# Recognizing a strand edge on SecB

An exposed β-strand poses a particular chemical problem. Its backbone offers hydrogen bonds that water already satisfies, so a binder must replace them in good geometry while accommodating the mixture of greasy and charged side chains around them. Here the strand belongs to the preprotein translocase subunit SecB from an unclassified Flavobacterium, and the binder is a 70-residue miniprotein. Every structure and outcome below is computed, and none rests on a binding measurement.

Target sequence: MENKDQISFGLRKITTEQFAIIESAFDKANQNIQIGNGLRFGFNLEKRVITVLLSVQFNQDKGPFLLLEIGCLFEIIPEHWKTLYDEDTKEIKIPIALARHLVVLAMGTLRGVLHAKTENTPFNMFLLPTINVTEMVKEDVTIKTIDSVELK

Starting binder: QPPLPVRLEVNLDSLANGRHYATMLDRMRLAVGGDPEKYEFRARIREDDDGERYLIVYIFWKDDEPRPAQ

Folding the sequences together gives this model.
């Protein structure tokens, strides 16, 4: 019996898509801070890459005062790419278990990048909280490559 | 002690295809808060080892003017 559910991949690159510290939007006296997260999946067919685009923003009444979005580029080996990409439908289907695993890796990366980019600033106290990835990814991820913008 | 500059950083490829253009403009407006005469900004492009380019914008108080209280 073979284990056909395992997908081999490697983290090829980490990008900073967006980063901002907006001190004028931060009120030290206001303890009410809302934290939002964003998740998107990108792709590159030629390079066999799935990209996790993951973001965090820290908000107060004036809007976000600290935000970061990164891209984690995961290259999939050709043998396993064929199980994800359907040439006939032009769809990439990422099984829920793989999608969750990639998001967990990206979450750790986002936490580390946020810490590094805010080091030696008063905003270093803002850490990415523990987030339930099961709640963020509830089903298989389908990308219709005809309807989506391919990433570099 | 010099105040912390406002820093914006965005992947230039995302700017080129419009993914972050409106968001970056909104972030810049929020950062200056209303009186552009009191701020100086500097921008540069950083390139990583793979040739990816990033637009980095720093917004500073002009030298002789204190920052507004927050």

At the outset, binder R7, E9 and N11 pair through their backbones with target I21, F19 and E17. The binder's first helix lies across target Q18 and I22, and binder D48 and D50 form salt bridges with target K13. Each design is compared with the working design, the best found up to that point.

## Q70->E

Carrying Q70->E, the binder is predicted to be no different in strength from the starting design. Its terminal glutamine has no stable contact with the target, and the variant cannot be placed with confidence, so the role of the new charge is uncertain. Q70 stays.

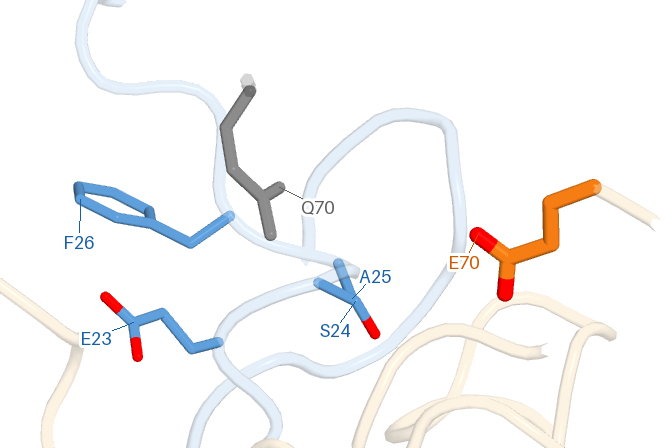
Q70->E, overlaid on the earlier pose near target E23, S24, A25 and F26, with the old side chain gray, the new one orange and target residues blue. Here and below, any dashes link polar atoms that lie close in one sampled model; the description keeps to bonds found in a majority of the models.

## R27->L

The R27->L variant is predicted to bind much more strongly. Both side chains reach from the binder's helix to target I22 and L67, but leucine presumably suits these hydrocarbon partners better because it brings no charge to strip of water. Binder L30 also gains contact with target G63, while binder R19 and H20 lose polar links to target E17 and Q18. This becomes the working design.

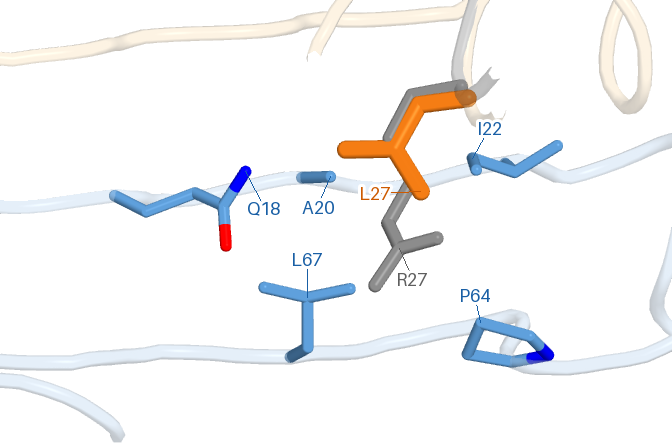
R27->L beside target Q18, A20, I22, P64 and L67.

## R7->N + E9->R + D48->N

When R7->N + E9->R + D48->N is introduced, predicted binding declines sharply. No reliable pose emerges. The substitutions remove the acids that pair with target K117 and K13, and one adds a positive charge where K117 lies close, which may explain the loss. The set is discarded.

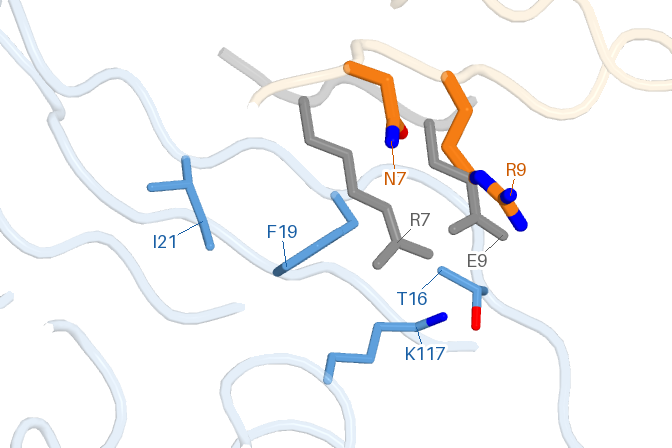
E9->R and R7->N near target T16, F19, I21 and K117.

## P5->V + V6->G

Carrying P5->V + V6->G, the binder is expected to be stronger than the working design. Binder P5 only grazes target I21, whereas V5 forms a backbone hydrogen bond with target E23. Valine has the amide hydrogen that proline lacks, and plausibly lengthens the strand pairing. Binder G6 gives up contact with target I22, which binder A31 now touches. Both substitutions are kept.

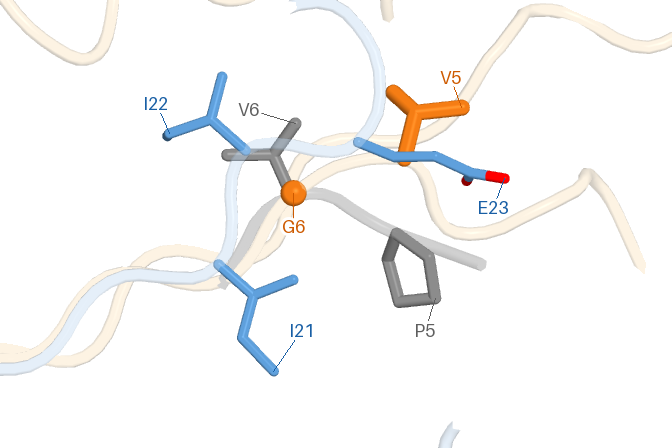
P5->V and V6->G along target I21, I22 and E23.

## E9->H + R19->K + E52->K

The E9->H + R19->K + E52->K variant is predicted to bind less strongly. Binder H9 keeps the strand pairing and bonds to the backbone of target T16, but loses the salt bridge to target K117. Binder K52 replaces attraction to target K13 with like-charge proximity, while K19, like the arginine before it, sits near target R40. Poorer charge matching is the likely cost, and the set is dropped.

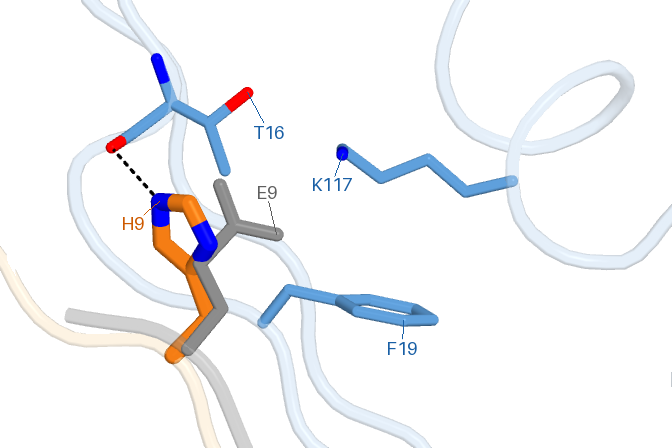
E9->H beside target T16, F19 and K117.

## P3->K + L4->K + L15->P

With P3->K + L4->K + L15->P in the working design, predicted binding improves. The binder's new lysines only brush target E23. Where binder L15 has no lasting contact, P15 rests against target V149 and L151, and binder H20 gains a hydrogen bond to target Q18. The rigid ring may settle the loop against this nonpolar patch, though its contribution is not isolated. All three are carried forward.

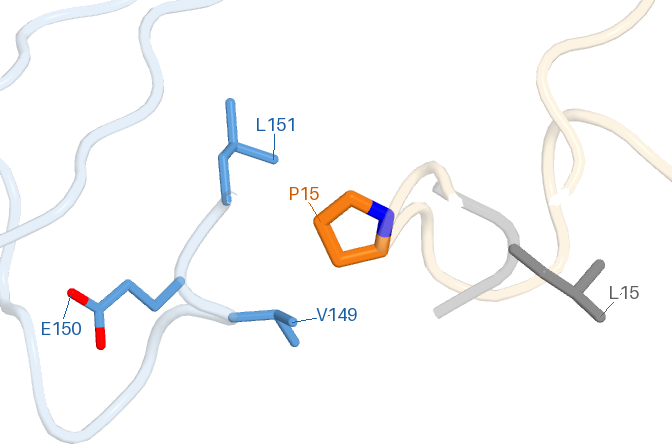
L15->P near target V149, E150 and L151, with the old binder overlaid on the new pose.

## V10->L + A31->D

Carrying V10->L + A31->D, the binder is predicted to be far weaker. Binder L10 makes fuller contact with target Q18 than valine does. Binder D31 still hydrogen-bonds to target S24 but loses alanine's contact with I22, and neighboring binder L30 leaves target A25 and G63. A carboxylate may be ill suited to this close, partly nonpolar approach. Neither substitution is kept.

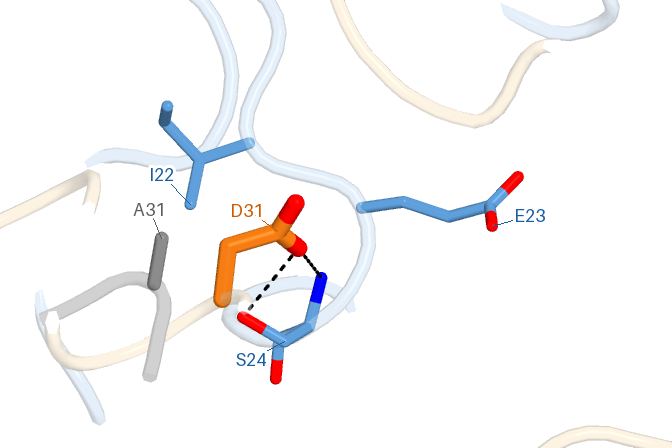
A31->D beside target I22, E23 and S24.

## L30->I

The L30->I variant is expected to bind about as strongly. Binder L30 nestles among target I22, A25, K62, G63 and P64, which isoleucine touches only lightly. The unchanged outcome suggests that a snug fit here is not essential. The working design retains leucine.

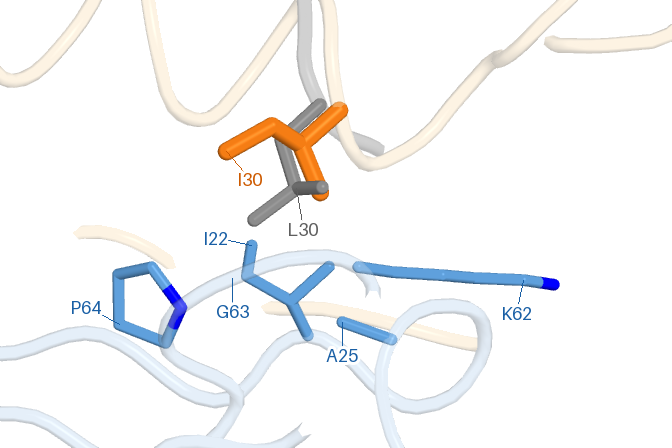
L30->I among target I22, A25, K62, G63 and P64.

## K3->A + E9->N + Y54->F

When K3->A + E9->N + Y54->F is introduced, predicted binding falls steeply. Binder N9 preserves the backbone pairing with target F19 but cannot form a salt bridge with K117. Binder F54 loosens tyrosine's contact with target T16, and A3 loses a faint contact with target E23. The missing charge pair is a plausible contributor, and the set is rejected.

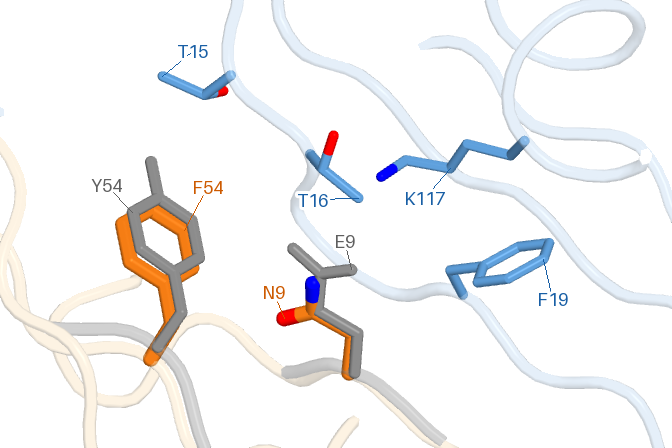
E9->N and Y54->F near target T15, T16, F19 and K117.

## P66->E

Carrying P66->E, the binder is predicted to be neither stronger nor weaker. Neither residue in this binder loop holds any contact with the target, so the charge has no evident partner. P66 stays.

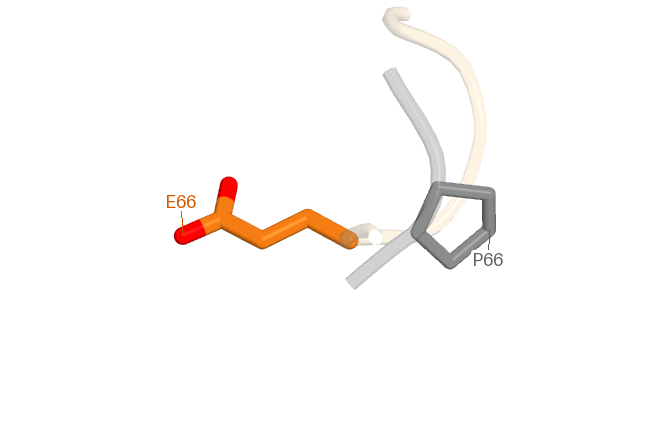
P66->E, with no target residue close enough to draw.

## N11->K

The N11->K variant is expected to bind less strongly. Binder K11 keeps the backbone pairing with target E17 and trades asparagine's side-chain hydrogen bond for a salt bridge. However, binder S14, H20 and E52 lose their links to target E17, Q18 and K13. The new ion pair apparently does not repay the disturbance around it, and N11 is retained.

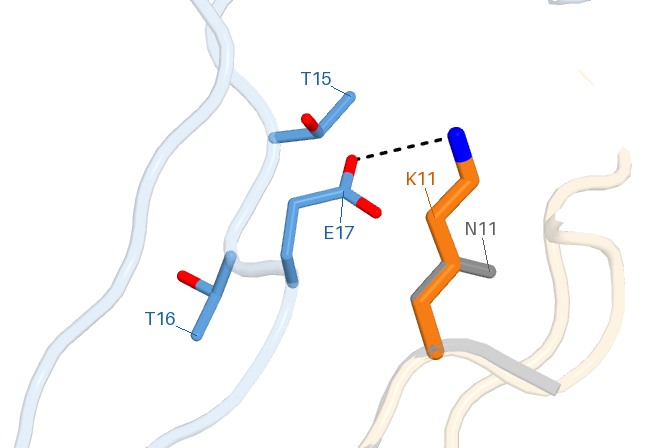
N11->K beside target T15, T16 and E17.

## V5->L

When V5->L is introduced, predicted binding declines. Binder V5 lies against target E23 and bonds to its backbone, whereas leucine loses that bond and only skims target I21 and E23. Leucine's weaker preference for β-structure may let the strand end fray. V5 stays.

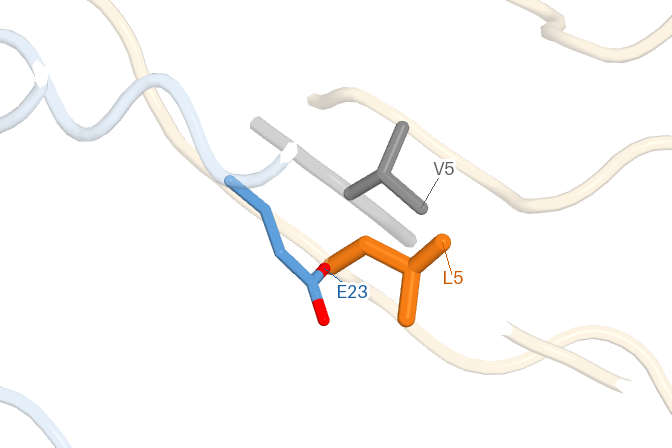
V5->L beside target E23.

## L30->P + A31->I

Carrying L30->P + A31->I, the binder is expected to be much weaker. Binder P30 abandons leucine's contacts except for a trace with target K62, and I31 touches target I22 but loses the hydrogen bond to S24. Proline could distort the helix, and isoleucine could crowd its end. Both are discarded.

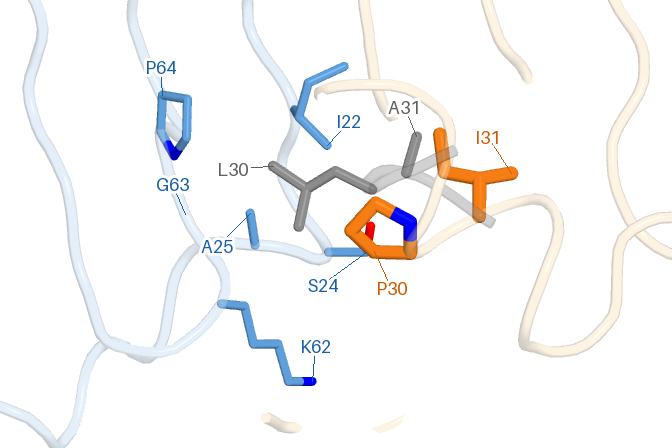
L30->P and A31->I near target I22, S24, A25, K62, G63 and P64.

## V5->R + L8->V + E9->S

The V5->R + L8->V + E9->S variant is predicted to bind far less strongly. Binder R5 keeps the backbone bond to target E23, so that bond does not require valine. The shorter binder V8 reaches target A20 but no longer I22, and S9 bonds to the backbone of target F19 while forfeiting the K117 salt bridge. Lost nonpolar contact and lost charge pairing may both matter. The set is dropped.

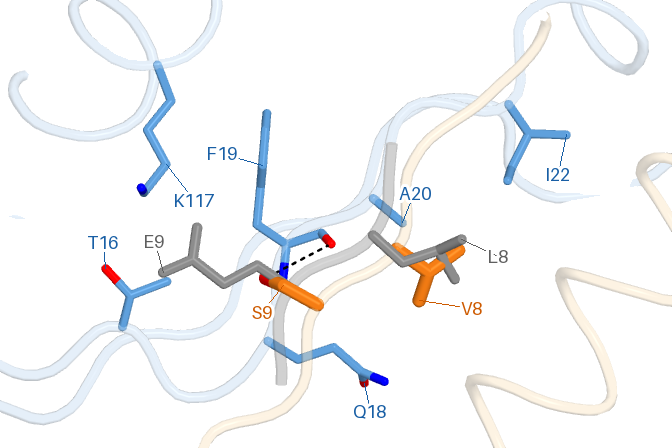
E9->S and L8->V near target T16, Q18, F19, A20, I22 and K117.

## D48->Q + D50->L

When D48->Q + D50->L is introduced, predicted binding weakens. Both binder aspartates pair with target K13, and neither neutral replacement holds on to the target. Binder R46 also comes near the like charge of target K117. The result suggests that acidity facing K13 is useful, and the aspartates stay.

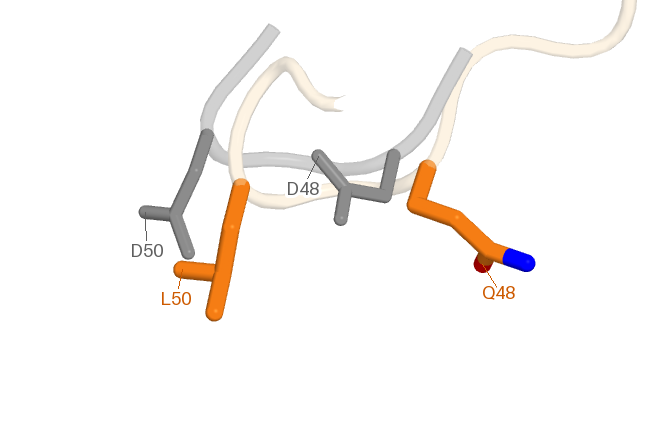
D50->L and D48->Q, with the old binder overlaid on the new pose and no target residue close enough to draw.

## L8->I + L30->I + Y54->H

Carrying L8->I + L30->I + Y54->H, the binder is predicted to be stronger. Binder I8 keeps leucine's contact with target I22 but not A20, I30 retains only target P64, and H54 merely grazes target T16. Binder D48 also loses its bridge to target K13. These thinner contacts do not explain the gain, although isoleucine may favor the strand conformation at position 8. This becomes the working design.

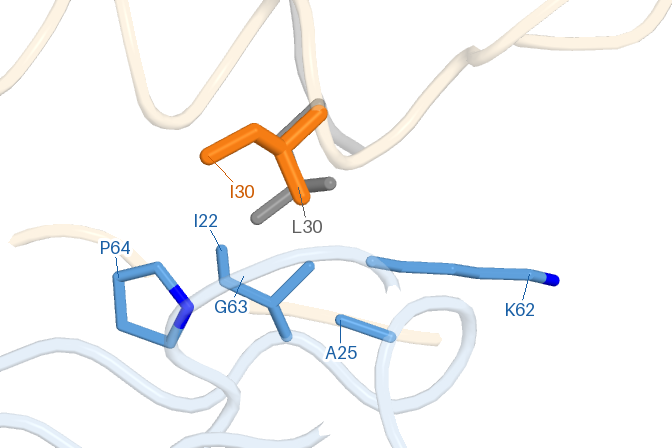
L30->I near target I22, A25, K62, G63 and P64.

## N17->V + E47->R

The N17->V + E47->R variant is expected to bind more strongly. Neither binder position has a persistent target contact before or after. Elsewhere, binder I30 gains contact with target K62, and binder R7 no longer sits close to the like charge of target K117. Any benefit appears indirect. Both substitutions are kept.

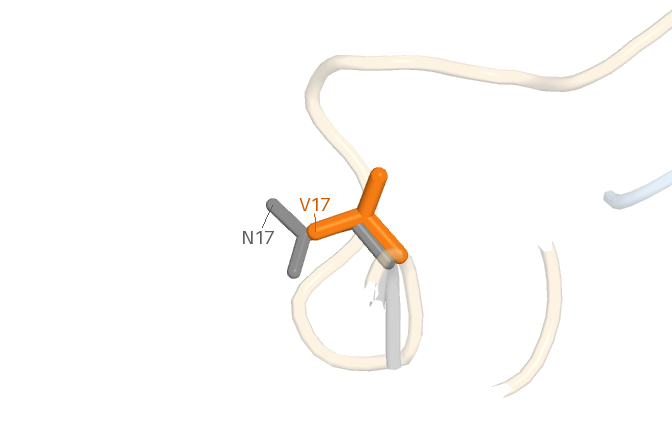
N17->V, with no target residue close enough to draw.

## A31->M + E52->L

When A31->M + E52->L is introduced, predicted binding drops sharply. Binder M31 keeps the backbone hydrogen bond to target S24 and adds contact with I22, while binder L52 reduces a salt bridge with target K13 to a glancing touch. The lost charge pair or the added bulk could be responsible. Neither is kept.

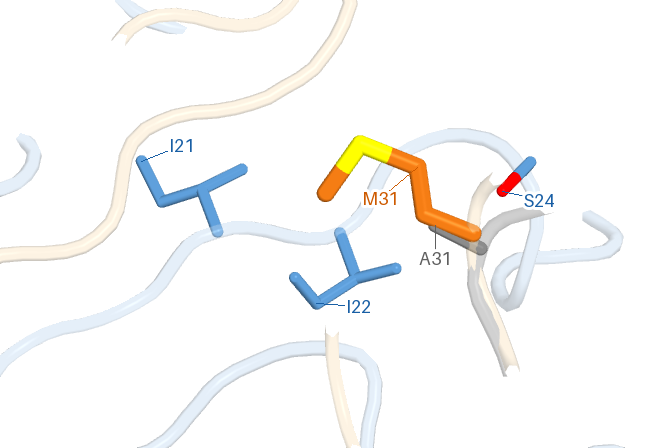
A31->M beside target I21, I22 and S24.

## V5->Y + E9->D + H20->Q

Carrying V5->Y + E9->D + H20->Q, the binder is predicted to be far weaker. Binder Y5 preserves the backbone bonds to target E23 and S24, and Q20 keeps histidine's hydrogen bond to target E17 while adding others to Q18 and E69. Binder D9 retains its charge but loses the bridge to target K117, perhaps because it is too short. The set is rejected.

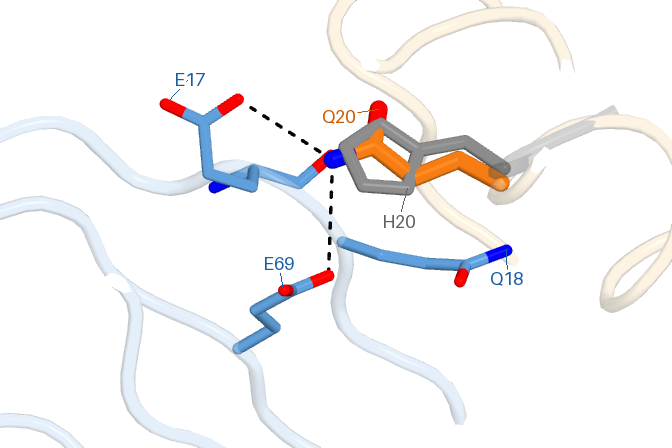
H20->Q among target E17, Q18 and E69.

## What the site asks of a binder

The best design overall is the one completed by N17->V + E47->R. It is predicted to bind far more strongly than the starting binder, with a confidently modelled interface.

Final binder: QPKKVGRIEVNLDSPAVGRHYATMLDLMRIAVGGDPEKYEFRARIRRDDDGERHLIVYIFWKDDEPRPAQ

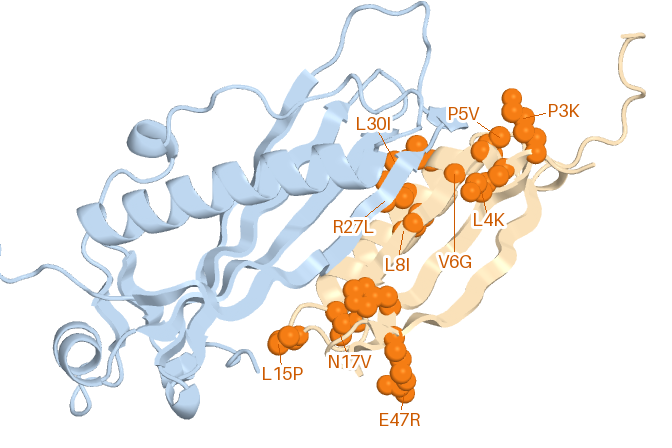
The final complex, with the target pale blue, the binder pale orange and side chains that differ from the start as orange spheres.

The predictions favor a binder strand that pairs with the target backbone from E17 to S24, through binder V5, R7, E9 and N11. Valine is preferred to leucine at position 5, and asparagine to lysine at 11. They also favor aliphatic side chains over target I22, supplied by binder I8 and L27, with leucine in place of arginine at 27 the clearest single gain. Binder position 30 tolerates leucine or isoleucine, and P15 adds a nonpolar contact with target L151.

Around this core, the predictions favor glutamate at binder position 9 for target K117, acids at 50 and 52 for target K13, and alanine at 31 against target S24. Every design that replaces one of these is predicted to be weaker, though always with other substitutions present. The changes to avoid are therefore removing or shortening those acids, enlarging position 31, putting proline at 30, and adding a salt bridge at the expense of the hydrogen bonds around it.